Designing a nanobody against Cucumis prefoldin subunit 1

The target is subunit 1 of prefoldin, a chaperone complex that assists protein folding, from the plant genus Cucumis.

Target sequence: MAADGGLSTAASPSITMEEQKLEITKQMRSLEVAIAELNHLSSTRAVFQKNGNLFFRTTVQKATTSEQKKLDAARAKLESLNS

The binder is a nanobody of 124 residues, with this starting sequence: QVQLVESGGGLVQAGDSLRLACAASGISFSLYLMGWFRQAPGKEREYIARITGLIGVTYYADSVKGRYTISRDNAKNTAYLQMNSLKPEDTANYYCAADKNIVIREGSTDADYWGQGTQVTVSS

Predicted complex (target, then binder):
Amino acid sequence: MAADGGLSTAASPSITMEEQKLEITKQMRSLEVAIAELNHLSSTRAVFQKNGNLFFRTTVQKATTSEQKKLDAARAKLESLNS
Amino acid sequence: QVQLVESGGGLVQAGDSLRLACAASGISFSLYLMGWFRQAPGKEREYIARITGLIGVTYYADSVKGRYTISRDNAKNTAYLQMNSLKPEDTANYYCAADKNIVIREGSTDADYWGQGTQVTVSS
């Protein structure tokens, strides 16, 4: 009965980490959908991109670059959690 | 170290079908756009098909649309190219590629990682 309360080692970190991985994966799927939709449009076409509760006019090219940057960041974060 | 290893190439007759596979290691496979390219002797490398990692949206070059199907199995870290109704003009070295950038630009042959290639020869 030498097992003391290893609560801190067993209780939370892997569940919290798994929940964080799941949330990042959901974000990445959403970003992939957005970029896939933009890939079907002319790169100079005007679109509205949501930022918070506001929509801003931009181009398809700028919107896809912005979404790709978010995807790159999410991928890097997920890969660091999987290491 | 990232490795992409193509397989399934060979000598076939016109009208035959062939399935290529690309086994990936050293990357988080489901997070990469996978692509197939080909290069015939004396010609520039040509884009054939791409597929996104998580949702699996597919893109095809006009030259192969309707005859080729790209797919992936993320559990096996493998991408596939099903090639139907093969013609002698399809003779080429076929390359698998992986790319973090999923923005599709027509005619682009950019990618982060490339395989060594697998030869497909279609005789008449």
């Amino acid at each position: 009965m030498a097992a003391d309360g290893g609560l801190s080692t067993a209780a939370s970190p892997s569940i919290t980490m798994e929940e964080q991985k799941l949330e990042i994966t959901k974000q990445m799927r959403s970003l992939e959908v957005a970029i896939a939709e933009l890939n079907h449009l002319s790169s100079t076409r005007a679109v509205f991109q949501k930022n918070g509760n506001l929509f801003f006019r931009t181009t398809v090219q700028k919107a896809t670059t912005s979404e790709q940057k978010k995807l790159d960041a999410a991928r890097a974060k997920l890969e660091s959690l999987n290491s | 170290q990232v490795q992409l290893v193509e397989s399934g190439g060979g000598l076939v007759q016109a009208g035959d079908s062939l399935r290529l596979a690309c086994a990936a290691s050293g990357i988080s496979f489901s997070l990469y756009l996978m692509g197939w390219f080909r290069q015939a002797p004396g010609k520039e490398r040509e884009y054939i098909a791409r597929i996104t990692g998580l949702i699996g949206v597919t893109y095809y070059a006009d030259s192969v649309k309707g005859r080729y199907t790209i797919s992936r199995d993320n559990a096996k870290n493998t991408a596939y190219l099903q090639m139907n109704s093969l013609k002698p003009e399809d003779t080429a070295n076929y390359y698998c590629a992986a790319d973090k950038n999923i923005v599709i630009r027509e005619g682009s042959t950019d990618a982060d990682y490339w395989g060594q290639g697998t030869q497909v020869t279609v005789s008449s």

The site is mostly helical. One stretch of the target presents Met28, Arg29, Glu32, Val33, Ile35, Ala36 and Asn39, followed by loop residues Leu41 and Ser43. Another presents Thr64, Gln68, Leu71, Arg75, Leu78 and Glu79. Numbering runs sequentially along each chain, with no antibody scheme.

Every structure and outcome described here is a computational prediction, and none has been measured. Each mutant is built on and compared with the baseline, the best design up to that point.

What does I102R do in the nanobody's CDR3? It brings a large predicted loss, and no reliable binding pose emerges. The original Ile102 lies against the target's Glu32, Ile35 and Leu71, while its backbone hydrogen bonds to Asn39 and Gln68. Arginine probably suits this partly nonpolar patch poorly, since burying a charge is costly even with a glutamate nearby.

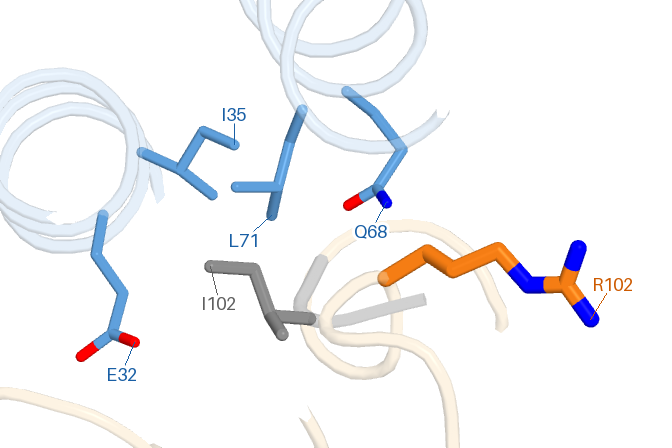
I102R, laid onto the earlier pose near target Glu32, Ile35, Gln68 and Leu71, with the old side chain gray, the new one orange and target residues blue. Dashes in these pictures mark polar contacts in a single prediction; the text follows the consensus of the predictions, so the two can differ.

How does L54P fare in CDR2? Predicted affinity falls sharply, and the model cannot place the nanobody with confidence. Leu54 rests on the target's Met28, Arg29 and Glu32 and makes backbone hydrogen bonds to Arg29 and Glu32. Proline has no amide hydrogen to donate and restricts the backbone, so it may disrupt both bonding and packing.

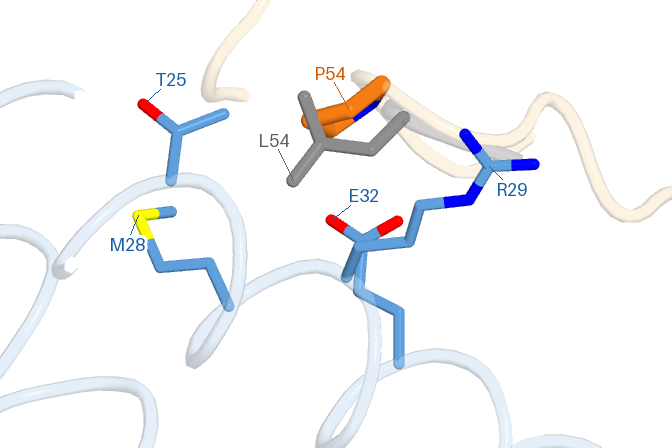
L54P with target Thr25, Met28, Arg29 and Glu32.

And L54D, at the same position? Predicted binding is reduced. The pose shifts, and Asp54 ends up against the target's Leu41 and Arg45, forming a salt bridge with the arginine. The binder's Leu31 comes away from Met28 and Leu78, and its Ile55 leaves Val33. A carboxylate is presumably unwelcome beside Glu32 at the original location, and the new ion pair does not appear to repay the lost nonpolar contact.

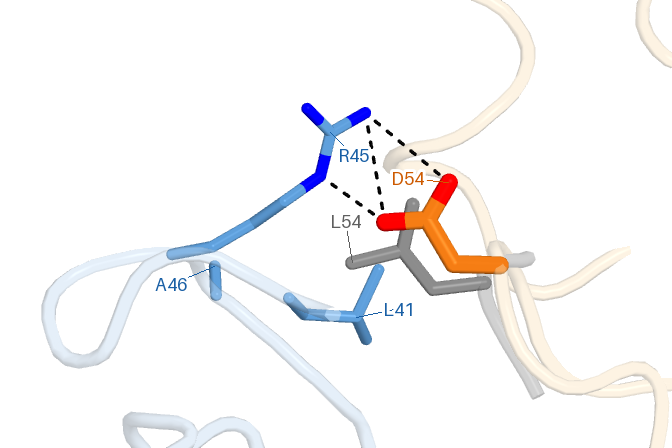
L54D near target Leu41, Arg45 and Ala46, with the old binder laid onto the new pose.

What happens with L31E in CDR1? This substitution is expected to hurt badly, and it leaves the binding pose uncertain. Leu31 nestles among the target's Met28, Arg75 and Leu78, with a backbone hydrogen bond to Arg75. Although glutamate could in principle pair with that arginine, it would also put charge against methionine and leucine, and near Glu79. The spot seems to need a hydrophobic side chain.

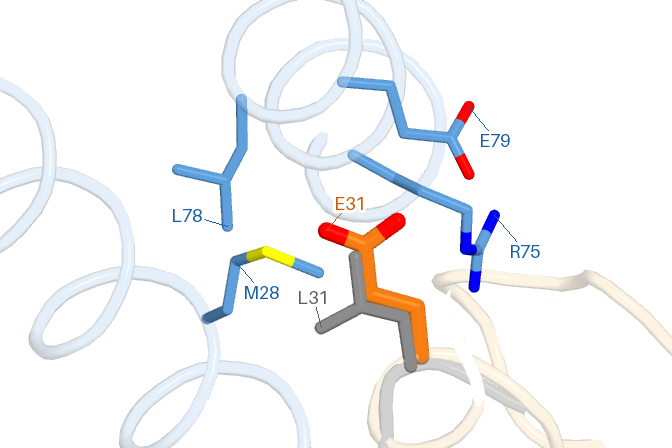
L31E, laid onto the earlier pose among target Met28, Arg75, Leu78 and Glu79.

What is the effect of N101A in CDR3? The result is a large predicted loss, with no trustworthy pose. The binder's Asn101 only leans on the target's Gln68, which hardly explains so big an effect. Asparagine often hydrogen bonds to nearby backbone, so it may help shape CDR3 in a way alanine cannot.

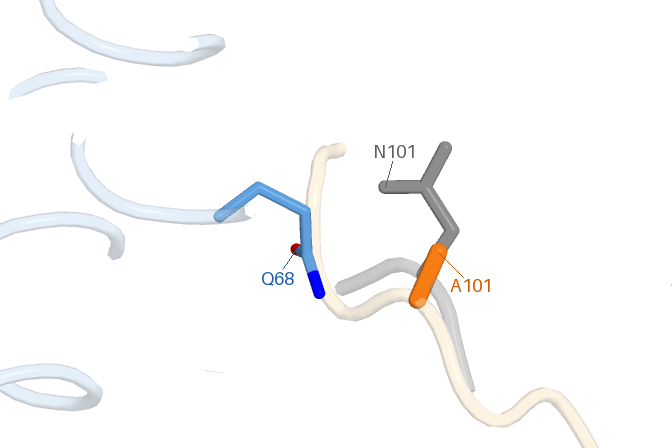
N101A beside target Gln68.

How does the pair I55Y/I102Q, in CDR2 and CDR3, compare? Predicted binding is greatly reduced, and the complex cannot be modelled reliably. In the baseline, Ile55 covers the target's Arg29, Glu32 and Val33, and Ile102 meets Glu32, Ile35 and Leu71. Tyrosine could be too bulky at the former site and glutamine too polar at the latter, but this mutant cannot separate their effects.

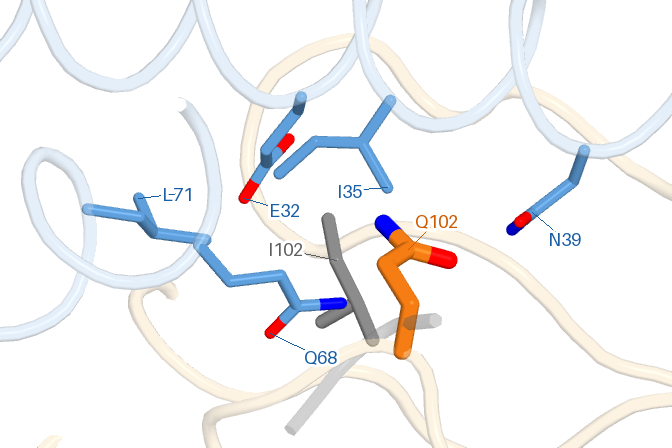
I102Q with target Glu32, Ile35, Asn39, Gln68 and Leu71.

What comes of I104V in CDR3? It gives a predicted gain and becomes the new baseline. Ile104 both touches the target's Asn39 and hydrogen bonds to it through the backbone. Val104, shorter by one carbon, keeps the hydrogen bond and gives up the packing. These contacts do not explain the gain, though a smaller branched residue may let the loop settle more comfortably.

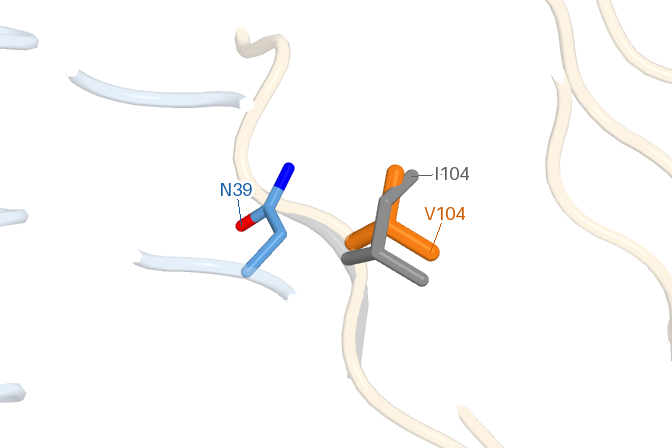
I104V next to target Asn39.

What about L54F in CDR2? It is expected to reduce affinity. Phe54 retains leucine's contacts with the target's Met28, Arg29 and Glu32 and also reaches Thr25, while the binder's Gly53 gains a backbone hydrogen bond to Glu32. However, the backbone bond from position 54 to Arg29 disappears. Taken with proline and aspartate, this suggests that the position needs leucine's shape as well as its nonpolar character.

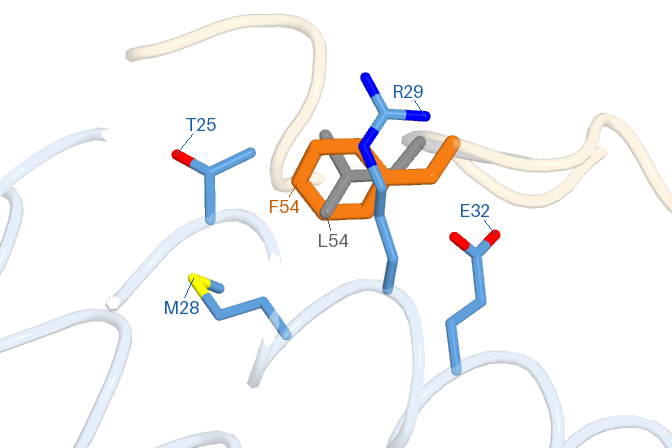
L54F against target Thr25, Met28, Arg29 and Glu32.

Where does T52S, also in CDR2, leave the design? Predicted binding is essentially unchanged, so Thr52 stays. Serine hydrogen bonds to the target's Glu32 just as threonine does. The hydroxyl they share appears to be the useful part, with threonine's methyl group adding little.

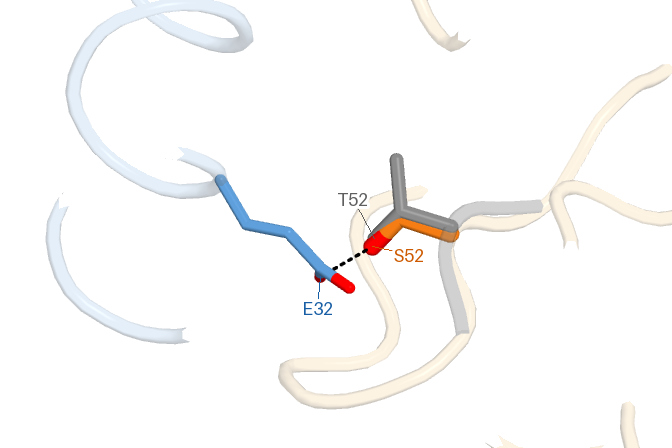
T52S beside target Glu32.

What does V57A do in the same loop? Predicted affinity rises, and the substitution joins I104V in the baseline. Val57 sits against the target's Ala36, whereas Ala57 only grazes it. Meanwhile the binder's Tyr59 gains a hydrogen bond to the backbone of Ala36, and Val104 comes into contact with Asn39. Trimming this side chain may allow its neighbours to sit better on the helix.

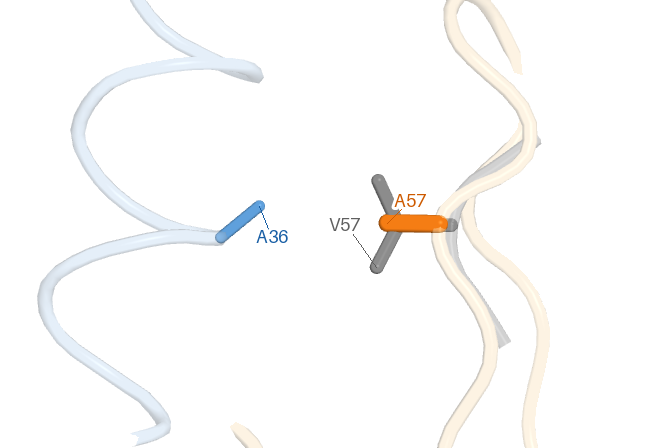
V57A facing target Ala36.

How does N101G turn out in CDR3? It is expected to reduce affinity severely, and no dependable pose is found. Glycine removes the side chain that touches the target's Gln68 and makes the backbone more flexible. As with alanine, a loss of CDR3 shape is plausible, though the contacts cannot confirm it.

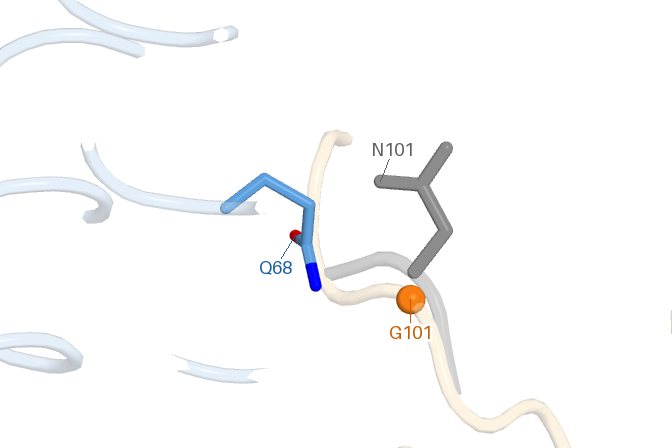
N101G near target Gln68.

What follows from T52H in CDR2? Predicted affinity drops steeply. His52 presses on the target's Glu32 and Ala36 but lacks threonine's hydrogen bond to Glu32. The binder's Tyr59 also loses its bond to the Ala36 backbone, although Tyr32 in CDR1 gains one to the target's Glu79. Since serine is tolerated, the likely requirement is a small hydroxyl-bearing residue, which a bulky ring cannot imitate.

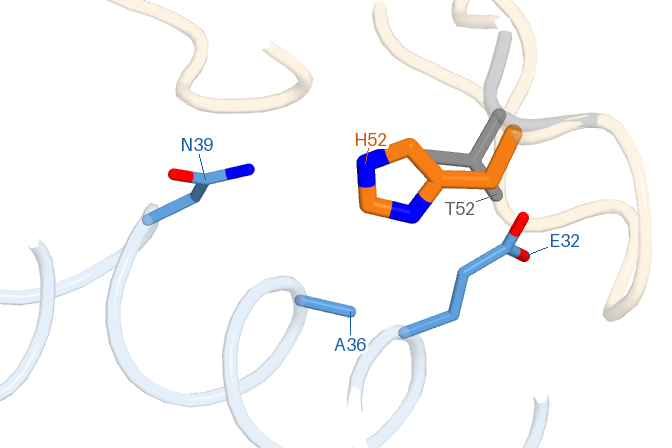
T52H with target Glu32, Ala36 and Asn39.

What do T52R/I55F do together in CDR2? They produce a large predicted loss, with no convincing placement on the target. In the baseline, Thr52 and the backbone of Ile55 hydrogen bond to the target's Glu32, and Ile55 also touches Val33. Arginine offers a complementary charge, but both replacements are larger and may crowd the helix. Neither can be blamed individually.

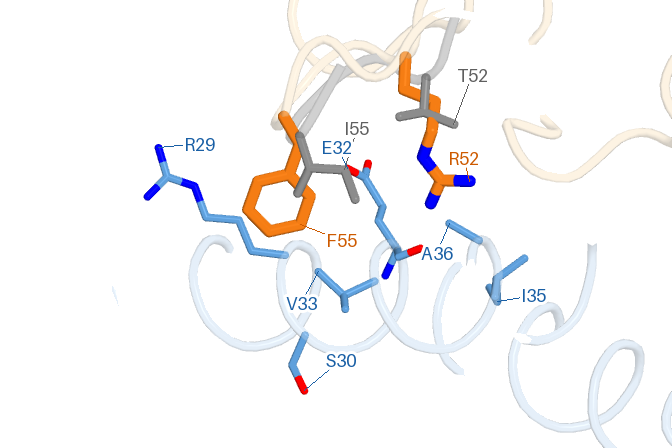
T52R/I55F along target Arg29, Ser30, Glu32, Val33, Ile35 and Ala36.

And N101R in CDR3? This is expected to hurt substantially. Arg101 still touches the target's Gln68, but the pose moves. The binder's Lys100 loses its backbone hydrogen bond to Gln68, Thr52 stops packing against Glu32, and Tyr59 loses its bond to the Ala36 backbone. Smaller and larger replacements have all fared poorly, which suggests that asparagine does something specific for the loop beyond touching Gln68.

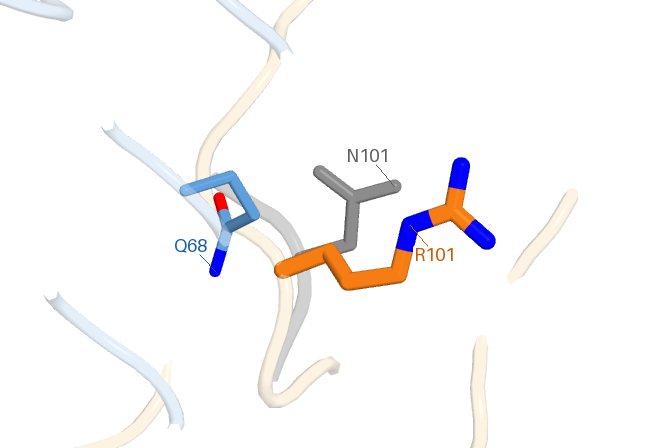
N101R beside target Gln68.

How does I102Y/S108R, a pair within CDR3, perform? Predicted binding is improved, and both substitutions enter the baseline. Tyr102 preserves isoleucine's contacts with the target's Glu32, Ile35 and Leu71, along with the backbone hydrogen bonds to Asn39 and Gln68. Its ring may supply nonpolar surface that arginine and glutamine could not. Position 108 has no lasting contact with the target as either serine or arginine.

Elsewhere, the binder's Tyr32 gains a hydrogen bond to Glu79 and its Arg105 reaches Ser43. In exchange, Thr52 no longer packs against Glu32, Asn101 leaves Gln68, and Tyr59 gives up its bond to the Ala36 backbone. The gain belongs to the pair, since neither substitution is tested alone.

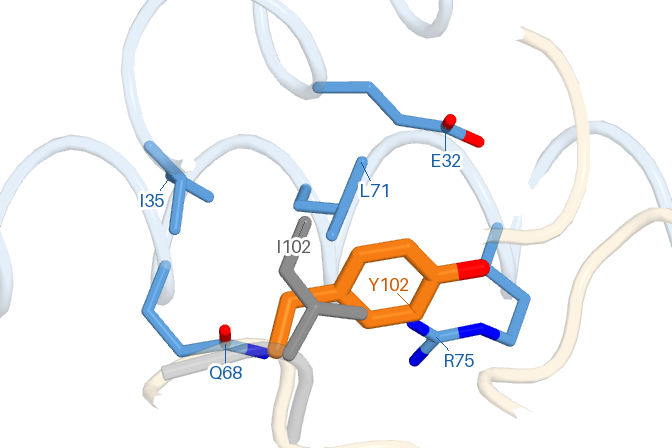
I102Y among target Glu32, Ile35, Gln68, Leu71 and Arg75.

What happens with G53L in CDR2? Predicted affinity falls. Gly53 only brushes the target's Glu32, while Leu53 makes a backbone hydrogen bond to it and reaches Leu71. The binder's Tyr32 adds contacts with Arg75 and Glu79, and Leu54 with Thr25. Yet Leu54 loses its packing against Glu32, Leu31 its backbone bond to Arg75, and Tyr59 its hydrogen bond to Asn39. The added bulk seems to displace more useful interactions than it creates.

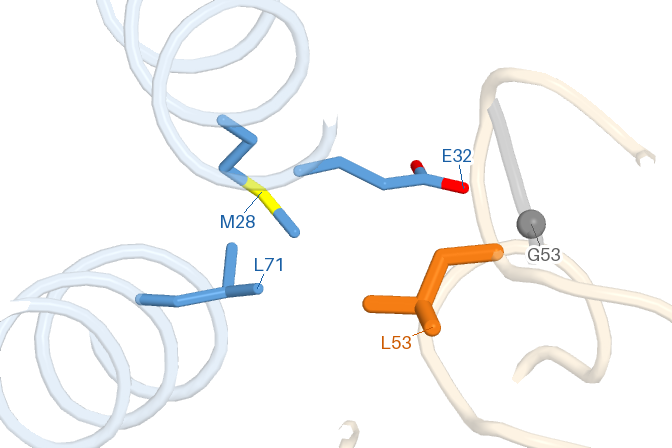
G53L with target Met28, Glu32 and Leu71.

What does V103I do in CDR3? It leaves predicted affinity about level and is not carried forward. Val103 touches the target's Thr64, and the longer isoleucine extends to Gln68 as well. There is apparently room for another carbon, but little to earn by laying it against these polar residues.

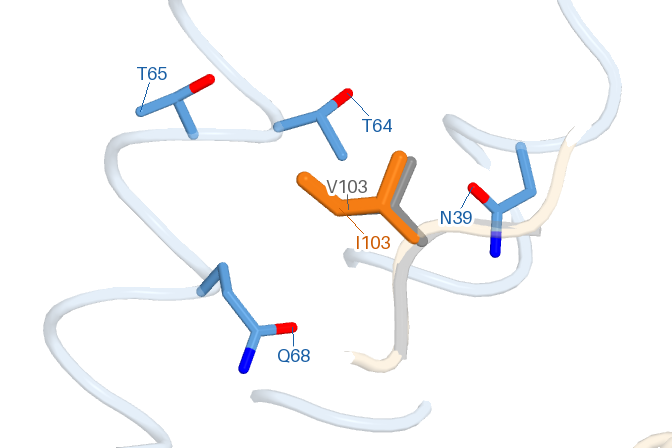
V103I near target Asn39, Thr64, Thr65 and Gln68.

How does T109V fare, further along CDR3? Predicted binding is much the same, and Thr109 remains. Neither side chain makes a persistent contact with the target, so exchanging a hydroxyl for a methyl probably matters little here. The binder's Arg105 loses its contact with the target's Ser43 at no evident cost.

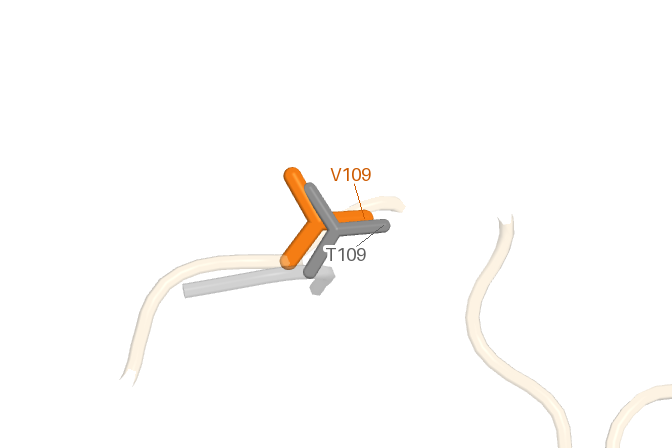
T109V, with no target residue close enough to be drawn.

The best design overall carries V57A/I102Y/I104V/S108R. It shows a large predicted gain over the starting nanobody, and its interface is modelled with confidence.

Final sequence: QVQLVESGGGLVQAGDSLRLACAASGISFSLYLMGWFRQAPGKEREYIARITGLIGATYYADSVKGRYTISRDNAKNTAYLQMNSLKPEDTANYYCAADKNYVVREGRTDADYWGQGTQVTVSS

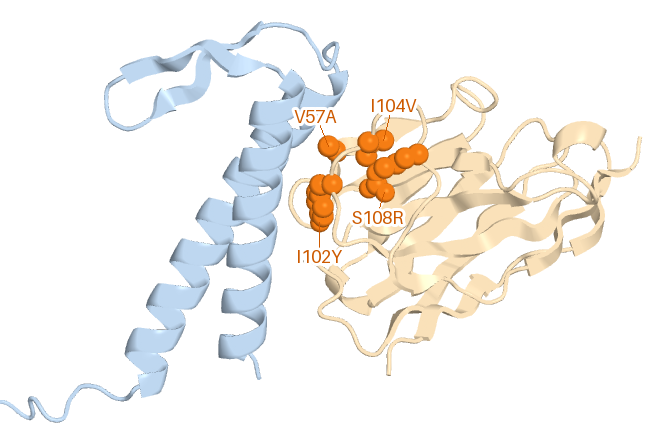
The whole final complex, with the target pale blue, the binder pale orange and the side chains that differ from the start as orange spheres.

What, then, does this target want from a binder? The predictions favor nonpolar side chains at the main packing sites: Leu31 against the target's Met28, Arg75 and Leu78; Leu54 and Ile55 over the stretch from Met28 to Val33; and isoleucine or tyrosine at 102 against Ile35 and Leu71, with tyrosine supported only alongside Arg108. They favor a small hydroxyl at binder position 52 for the target's Glu32, glycine at 53, asparagine at 101, and the smaller Ala57 and Val104 near Ala36 and Asn39.

The modelled interface also keeps backbone hydrogen bonds from CDR2 to Glu32 and from CDR3 to Asn39, Gln68 and Arg75, while the binder's Tyr32 and Tyr59 bond to Glu79 and Asn39. Positions 103 and 109 accept the conservative changes tried. The predictions argue against charge at binder positions 31, 54 and 102, proline or phenylalanine at 54, bulk at 52 or 53, and replacing Asn101. Added contacts are not in themselves expected to help, especially when they displace existing ones.